A lysine at the very end of the target chain marked one edge of the binding site, on a loop trailing from a helix. The target was a DUF4351 domain-containing protein from Moorena, possibly just one domain of it, and the binder was an antibody Fv. All structures and effects here were computed, with each outcome decided by a prediction and none by an assay.

Target sequence: MQESVVYQRIIRQGLEQGKRNEVKLIIRLLNRRLGQINPQLQNQIEELSFDQLEDLGEALLDFETEVDLTNWLHQFRDK

Starting heavy and light chains: VH: EVQLQQSGPELVKPGASVKISCKASGYTLKYDLFNWMKQSPEKSLEWIGEINPKTEKTTDNQKFKAKATLTVDKSSSTAYMQLKSLTSEDSAVYYCARGIFVYWGQGTSVTVSS VL: DIVLTQSPASLAVSLGQRATISCRASESVDYKGTQDLQWYQQKPGQPPKVLIYAATNLFSGVPARFSGSGSGTDFSLNIHPVEEDDIAMYFCQQYHKSPYTFGGGTKLEIK

Backbone model:
């Protein structure tokens, strides 16, 4: 059976939707934990990998301030 | 409250080595990097390097790569910096800090004297 | 390396007036809309204390008379009104690109 361009597009769209839903959940949790977070930080969260988003979901339970989020995000920067 | 407690002052001879400790206590995030800085008299602060306490991976300022070795003890939340082949130019106050430099230790004075 | 140039090197200000400290970076410290620049106060015998993170955000517990502004390469720390407790050294610092670097410092005095 040929792997069609349509089939590969559906898989990619499904993965992208799953990531968007997880980003929404993470941002809701962060807003509840820290209050409304800076929009530029939200943009950075949207660019995380699925694994990094899950790691953030666990780490945010320990956050007390927005600086903790900024600090956590910085660790994944190219150095 | 978050505290970073550094080891005490060091008075040493040229050519010696020292190992400075930095112990984190209180409500510290376990993922925060340890950073190390040098402050010489009448000079600006210089970043030496960082160590990830989870992975033990380091990122070093090339200027200090031959001078400083960064390590960490995961079980005690303690970071170490070893300075080797000390000269008078290494006399300074050395600081540790966590994360993006929010929590700082009290500093460790190193004096290199004949 | 990103060089941070602070000016002035020292500054004397009357109580109640405005102090403005400049920090210029040799390269942009903008990361996706956030500015990787931090301001510190350091009093003699003490470690630096963070005042402003991400160029403009007041750190918890820091008085509102401190403020930060700027983006890209040009940044300012403002203190208004200046109080006696503000006598200190002030540093900017970038955490955008390794090696992370600090400005040369600005000494604030009350005249």
């Amino acid at each position: 059976m040929q792997e069609s361009v349509v089939y590969q597009r559906i898989i990619r769209q499904g993965l992208e939707q799953g990531k968007r839903n997880e980003v929404k959940l993470i941002i809701r949790l962060l807003n509840r934990r820290l209050g409304q977070i800076n929009p530029q930080l939200q943009n950075q969260i949207e660019e995380l990998s699925f694994d990094q988003l899950e790691d953030l979901g666990e780490a945010l339970l320990d956050f007390e301030t927005e600086v903790d989020l900024t600090n956590w995000l910085h660790q994944f920067r190219d150095k | 409250e978050v505290q970073l407690q550094q080891s005490g002052p060091e008075l040493v001879k040229p050519g010696a080595s020292v190992k400075i400790s930095c112990k984190a206590s209180g409500y510290t995030l376990k993922y925060d990097l340890f950073n190390w800085m040098k402050q010489s008299p009448e000079k600006s602060l210089e970043w030496i390097g960082e160590i990830n306490p989870k992975t033990e991976k380091t990122t070093d300022n090339q200027k200090f790569k031959a001078k400083a070795t960064l390590t960490v003890d995961k079980s005690s939340s303690t970071a170490y910096m070893q300075l080797k082949s000390l000269t008078s130019e290494d006399s300074a106050v050395y600081y540790c800090a966590r994360g993006i430099f929010v929590y700082w230790g009290q500093g460790t004075s190193v004096t290199v004297s004949s | 390396d990103i060089v941070l140039t602070q000016s002035p090197a020292s500054l004397a200000v009357s109580l109640g007036q405005r102090a403005t400290i400049s920090c210029r970076a040799s390269e942009s410290v903008d990361y996706k809309g956030t500015q990787d620049l931090q301001w510190y106060q350091q009093k003699p015998g003490q470690p630096p204390k963070v005042l402003i993170y991400a160029a403009t955000n007041l750190f918890s517990g820091v008085p509102a008379r401190f403020s930060g502004s700027g983006s890209g390469t040009d940044f300012s720390l403002n203190i208004h009104p200046v109080e006696e407790d503000d006598i200190a050294m002030y540093f900017c610092q970038q955490y955008h690109k390794s090696p992370y670097t600090f400005g040369g410092g600005t000494k604030l005095e009350i005249k």

Numbering runs sequentially along each chain, without an antibody numbering scheme. In the starting model, heavy Glu50 formed a salt bridge with that terminal lysine, target Lys79, while the light chain reached across to target Gln44, Glu47 and Arg77. Each mutant was compared with the parent sequence, meaning the best design up to that point.

Heavy Tyr31Trp and heavy Leu33Asp, both in CDR-H1, were together expected to enhance affinity. The leucine had only grazed target Lys79, whereas the aspartate formed a salt bridge with it, joining heavy Glu50 around the positive charge. The tryptophan kept the tyrosine's packing on target Trp72 but lost that on Ala59. Charge pairing was a plausible source of the gain, though neither edit was tested alone. Both entered the parent sequence.

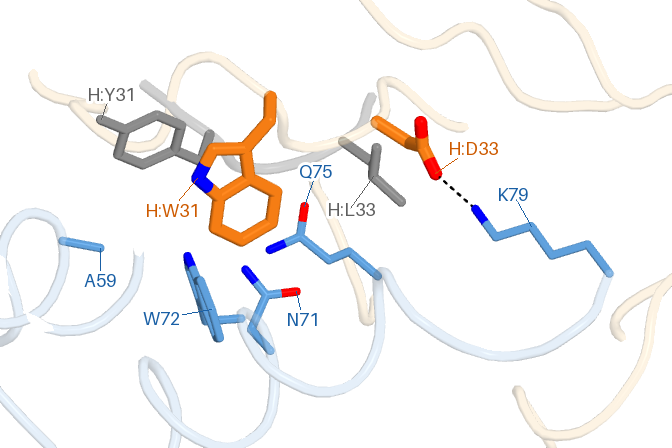
Heavy Tyr31Trp and Leu33Asp near target Ala59, Trp72 and Lys79, with old side chains in gray, new ones in orange and target residues in blue. Here and below, any dashes link polar atoms that lie close in one sampled model; a bond that most other predictions lack is treated as absent in the text.

The mutant combining heavy Leu29Phe, heavy Glu56Gly and light Phe59Trp ranked higher. Heavy position 29 gave up its contact with target Phe63, heavy position 56 had no steady contact before or after, and the light tryptophan lay on target Val67 as the phenylalanine had. The benefit may have been indirect: heavy Thr28 and Trp31 gained hydrogen bonds to target Asp62, although several contacts with Asn71 disappeared. All three edits were carried forward.

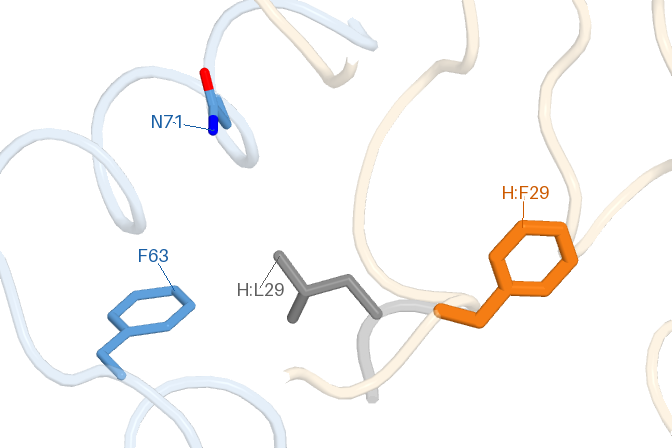
Heavy Leu29Phe with target Phe63 and Asn71.

Heavy Asn52Arg with light Asp36Glu was expected to hurt badly. In CDR-H2, the asparagine had hydrogen-bonded to target Gln75. The arginine reached that residue's backbone but brought a positive charge close to target Lys79. Since the light glutamate preserved the salt bridge to target Arg77, repulsion from the lysine seemed the likelier problem. Neither edit was kept.

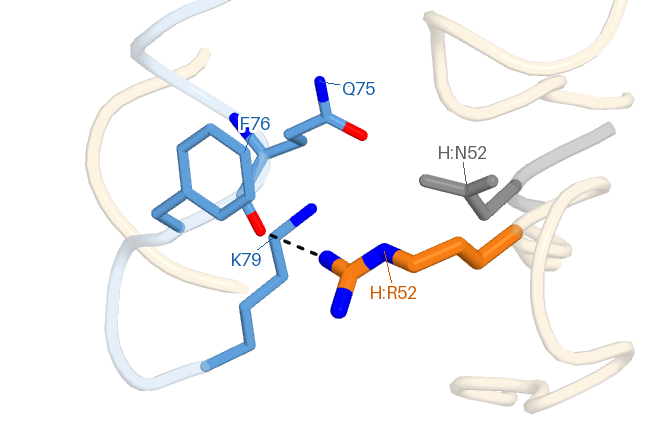
Heavy Asn52Arg beside target Gln75, Phe76 and Lys79.

Together, heavy Glu50Ile, heavy Gly99Asp and light Tyr53Trp ranked lower and were dropped. Isoleucine removed a salt bridge to target Lys79. The aspartate in CDR-H3 gained a hydrogen bond to target Asn71 but sat near the like charge of Asp68. The tryptophan, a framework residue, extended its packing from target Val67 to Glu66, which apparently did not offset the poorer charge matching.

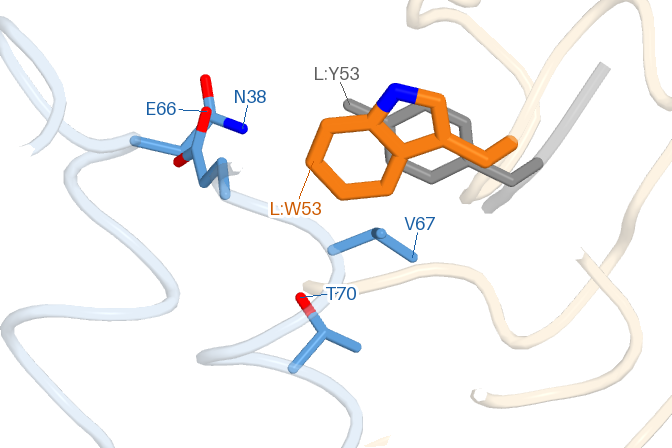
Light Tyr53Trp near target Glu66, Val67 and Thr70.

A large drop in affinity was expected from heavy Lys54Pro, light Tyr31Phe and light Tyr53Leu. Proline removed a salt bridge to target Asp55, and leucine made only marginal contact with Val67, where the tyrosine had packed. The phenylalanine still lay against target Gln44 and Arg77. Heavy Trp31 also lost its hydrogen bonds to target Asp62 and Gln75, perhaps because proline constrained the neighbouring loop. The parent sequence stayed as it was.

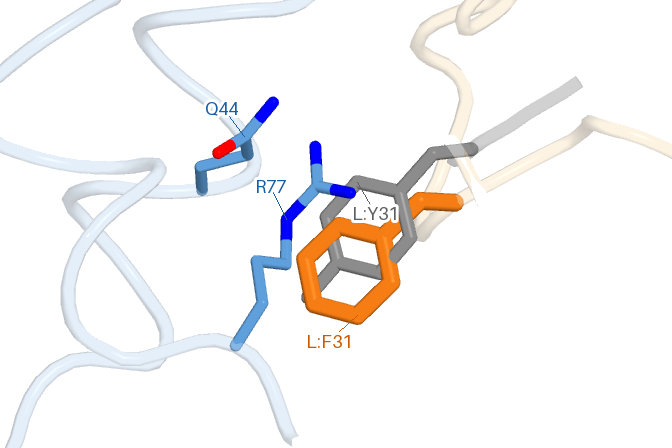
Light Tyr31Phe against target Gln44 and Arg77.

Heavy Phe34Met, Pro53Thr and Lys54Gly were expected to help, and became part of the parent sequence. None of the new residues touched the target steadily, and the salt bridge to target Asp55 was again lost, so the contacts did not explain the gain. Removing a proline and adding a glycine may have let CDR-H2 settle differently. The result also showed that losing this bridge need not sink a design.

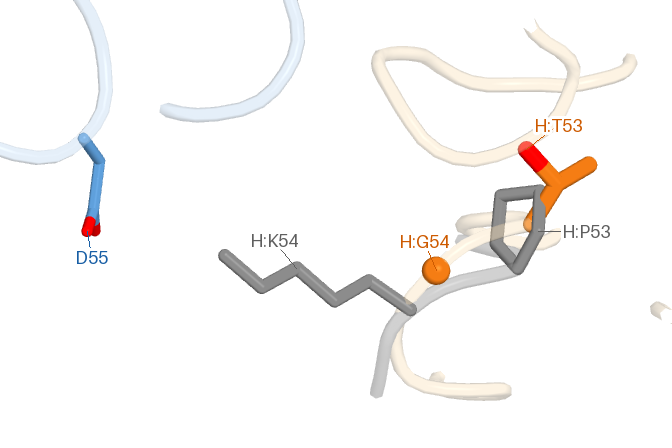
Heavy Lys54Gly and Pro53Thr with target Asp55.

With heavy Arg98Ser and light Tyr31Gln, the design ranked far lower and was set aside. The arginine in CDR-H3 had formed a salt bridge with target Asp68, and the tyrosine in CDR-L1 had packed on Gln44 and Arg77. The mutant could not be placed reliably on the target, so its contacts were unknown. Losing the charge, the ring or both could have been responsible.

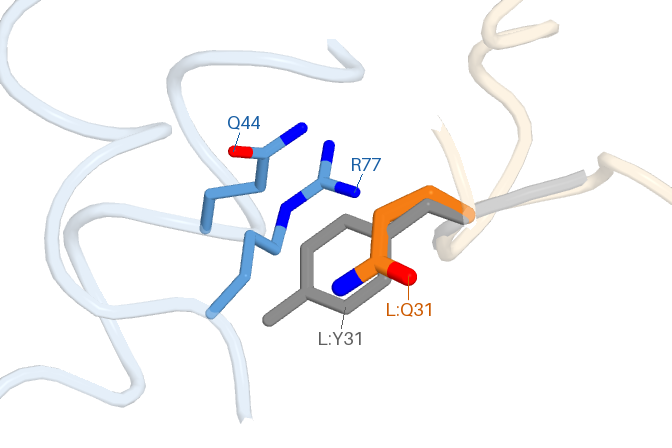
Light Tyr31Gln near target Gln44 and Arg77, with the mutant laid onto the earlier design's pose.

Heavy Trp31Thr, heavy Asn52Ser and light Tyr31Glu were expected to reduce affinity sharply. The tryptophan had covered target Glu58, Ala59, Asp62 and Trp72, but threonine kept only the backbone hydrogen bond to Gln75. Serine lost the asparagine's bond to that same glutamine, and the light glutamate touched target Arg77 but no longer Gln44. Each smaller side chain gave up part of the interface, and none was retained.

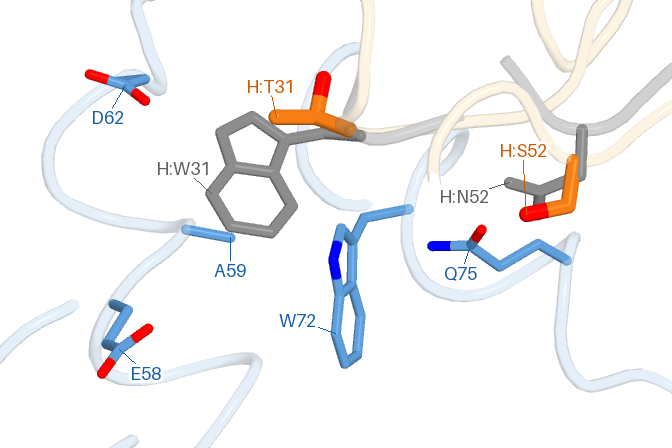
Heavy Trp31Thr and Asn52Ser near target Glu58, Ala59, Asp62, Trp72 and Gln75.

The light chain edits Gly33Leu, Tyr95Asn and Ser98Glu were expected to hurt. Leucine added packing on target Gln40 and Asn43, asparagine kept the tyrosine's contacts with His74 and added a hydrogen bond, and glutamate moved against Lys79 without forming a salt bridge. Heavy Thr59 lost touch with that lysine, but these mostly added contacts gave no clear reason for the decline. The edits were discarded.

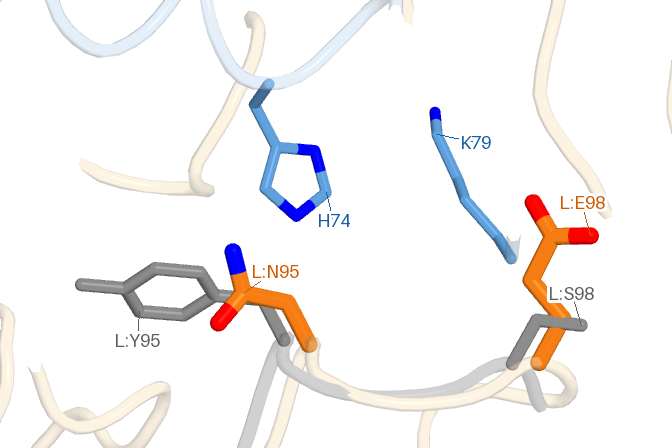
Light Tyr95Asn and Ser98Glu with target His74 and Lys79.

Heavy Asp32Trp, light Tyr31Met and light Tyr53Leu ranked far below the parent sequence and were left behind. The original residues had packed on target Asn71, on Gln44 and Arg77, and on Val67, respectively. No dependable binding arrangement emerged for the mutant. A tryptophan may have been too bulky beside Asn71, but the simultaneous loss of the light chain rings left the cause open.

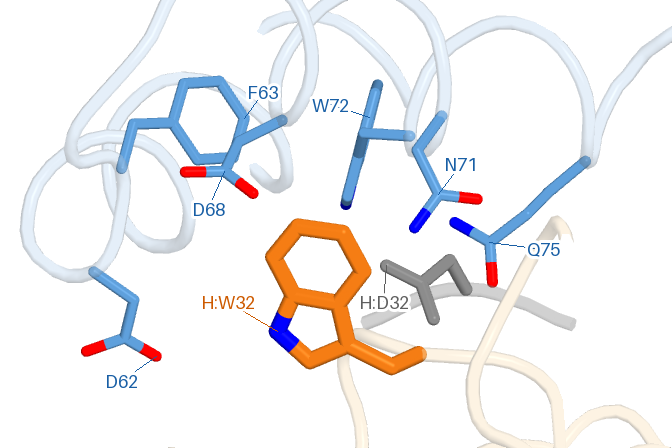
Heavy Asp32Trp among target Asp62, Phe63, Asp68, Asn71 and Trp72.

The combination of heavy Asp32Thr, heavy Val102Glu and light Gly33Phe was expected to hurt severely. Threonine still packed on target Asn71, and phenylalanine, like the glycine, only brushed Gln40. The glutamate kept the valine's contact with target Val67 and bonded to Asn71, but it placed an acid on a hydrophobic spot close to Asp68. That mismatch was the most visible suspect, and the mutant was not kept.

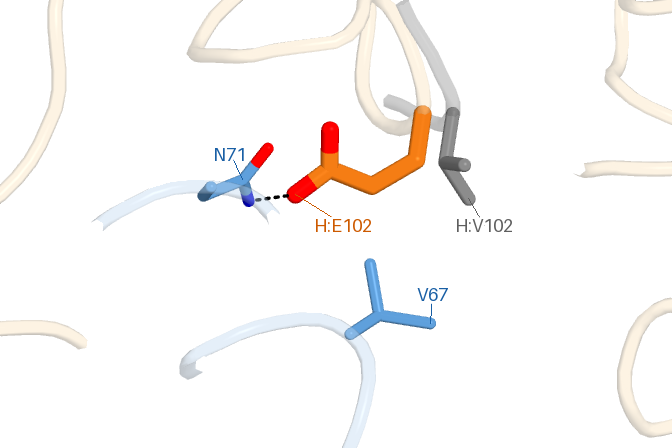
Heavy Val102Glu beside target Val67 and Asn71.

For heavy Gly99Tyr with light Thr34Gly, the ranking fell steeply and the parent sequence stood. The heavy glycine had sat just within reach of target Asn71, while the light threonine had packed on Gln40 and hydrogen-bonded to Gln44. The prediction found no convincing placement for the mutant. The ring may have crowded CDR-H3, and glycine left the light position without a side chain to bond with.

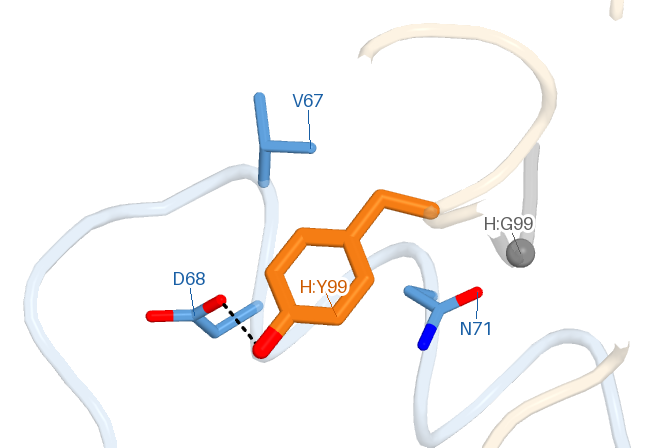
Heavy Gly99Tyr near target Val67, Asp68 and Asn71.

Heavy Gly99Ser, heavy Tyr103Phe and light Tyr95Phe were expected to reduce affinity greatly, and were not adopted. Both phenylalanines kept their tyrosines' contacts, the heavy one skimming target Val67 and the light one holding His74. Serine gained hydrogen bonds to target Asn71 and His74, yet heavy Ile100 lost its backbone bond to Asn71 and light Tyr53 came off Val67. This suggested that even a small side chain at heavy position 99 could disturb the fit around it.

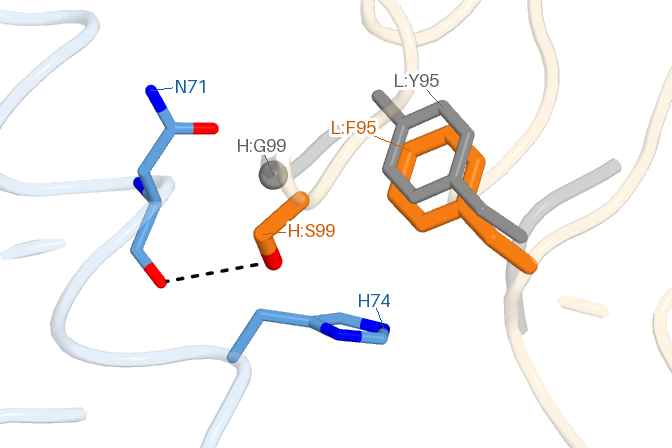
Light Tyr95Phe and heavy Gly99Ser with target Asn71 and His74.

A mutant carrying heavy Ile100Glu, light Tyr31Asp and light Lys32His ranked much lower, and no trustworthy complex was predicted. The isoleucine had packed on target Thr70 and His74, the tyrosine on Gln44 and Arg77, and the lysine had formed a salt bridge with Glu47. Replacing packing surfaces with acids while removing a paired positive charge probably weakened both chains' hold. None of it was carried forward.

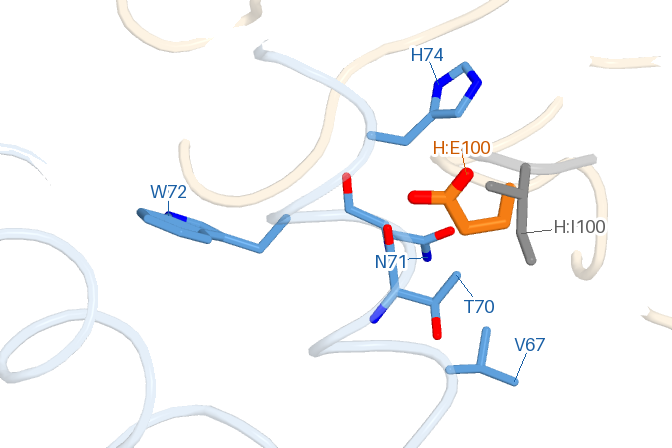
Heavy Ile100Glu near target Thr70, Asn71 and His74, with the mutant laid onto the earlier design's pose.

Heavy Arg98Lys and Gly99Ala were expected to hurt heavily. Lysine kept the charge but not the salt bridge to target Asp68, perhaps lacking arginine's reach and forked tip. Alanine made only glancing contact with target Val67 and Asn71, and heavy Trp31 lost its contacts with Glu58 and Ala59 and its bond to Asp62. Either conservative edit could have shifted the heavy chain, and both were dropped.

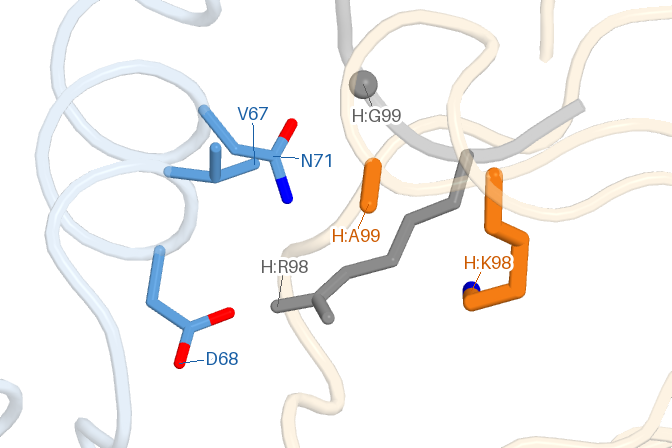
Heavy Arg98Lys and Gly99Ala near target Val67, Asp68 and Asn71.

Heavy Tyr103Phe, light Gly33Leu and light Tyr53Val ranked about level with the parent sequence, which was retained. Phenylalanine moved closer to pack on target Val67 as the light valine withdrew from it, so one contact may have replaced the other. Leucine only grazed target Gln40, and light Thr34 lost its hydrogen bond to Gln44. The tolerance of the phenylalanine and leucine here hinted that their partner edits had mattered more in earlier mutants.

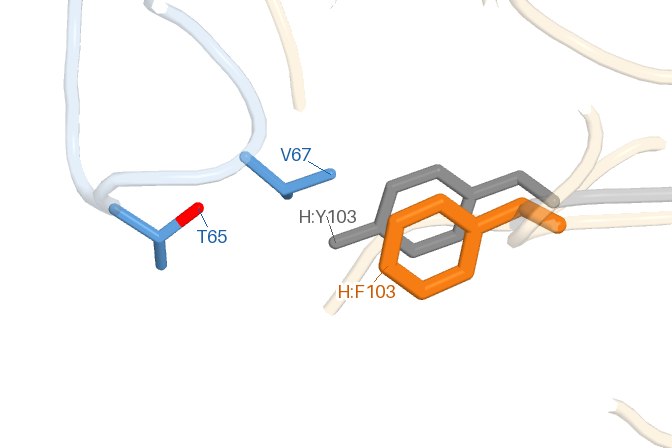
Heavy Tyr103Phe with target Thr65 and Val67.

The best design carried heavy Leu29Phe, Tyr31Trp, Leu33Asp, Phe34Met, Pro53Thr, Lys54Gly and Glu56Gly, plus light Phe59Trp. It ranked far higher than the start, and its interface was predicted with confidence.

Final heavy and light chains: VH: EVQLQQSGPELVKPGASVKISCKASGYTFKWDDMNWMKQSPEKSLEWIGEINTGTGKTTDNQKFKAKATLTVDKSSSTAYMQLKSLTSEDSAVYYCARGIFVYWGQGTSVTVSS VL: DIVLTQSPASLAVSLGQRATISCRASESVDYKGTQDLQWYQQKPGQPPKVLIYAATNLWSGVPARFSGSGSGTDFSLNIHPVEEDDIAMYFCQQYHKSPYTFGGGTKLEIK

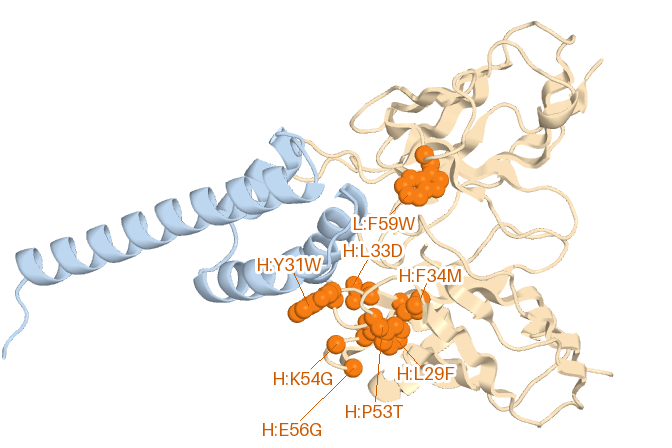
The whole final complex, with the target in pale blue, the binder in pale orange and side chains that differ from the start as orange spheres.

The predictions favored matching the target's charges: acids at heavy 33 and 50 for Lys79, arginine at heavy 98 for Asp68, lysine at light 32 for Glu47, and an acid at light 36 for Arg77. For packing, they favored tryptophan at heavy 31 across target Glu58, Ala59, Asp62 and Trp72, isoleucine at heavy 100 against Thr70 and His74, and hydrophobic cover for Val67 from heavy Val102 and light Trp59. Light Tyr31 and Tyr95 packed on target Arg77 and His74, respectively, while heavy Asp32 met Asn71 and heavy Asn52 bonded to Gln75.

Because edits always came in groups, the preference at any single position remained an inference. The patterns to avoid were a positive charge near target Lys79, an acid near Asp68, any side chain in place of heavy Gly99, and replacement of heavy Arg98 or light Tyr31. Every mutant with one of these ranked lower, even when it gained new hydrogen bonds.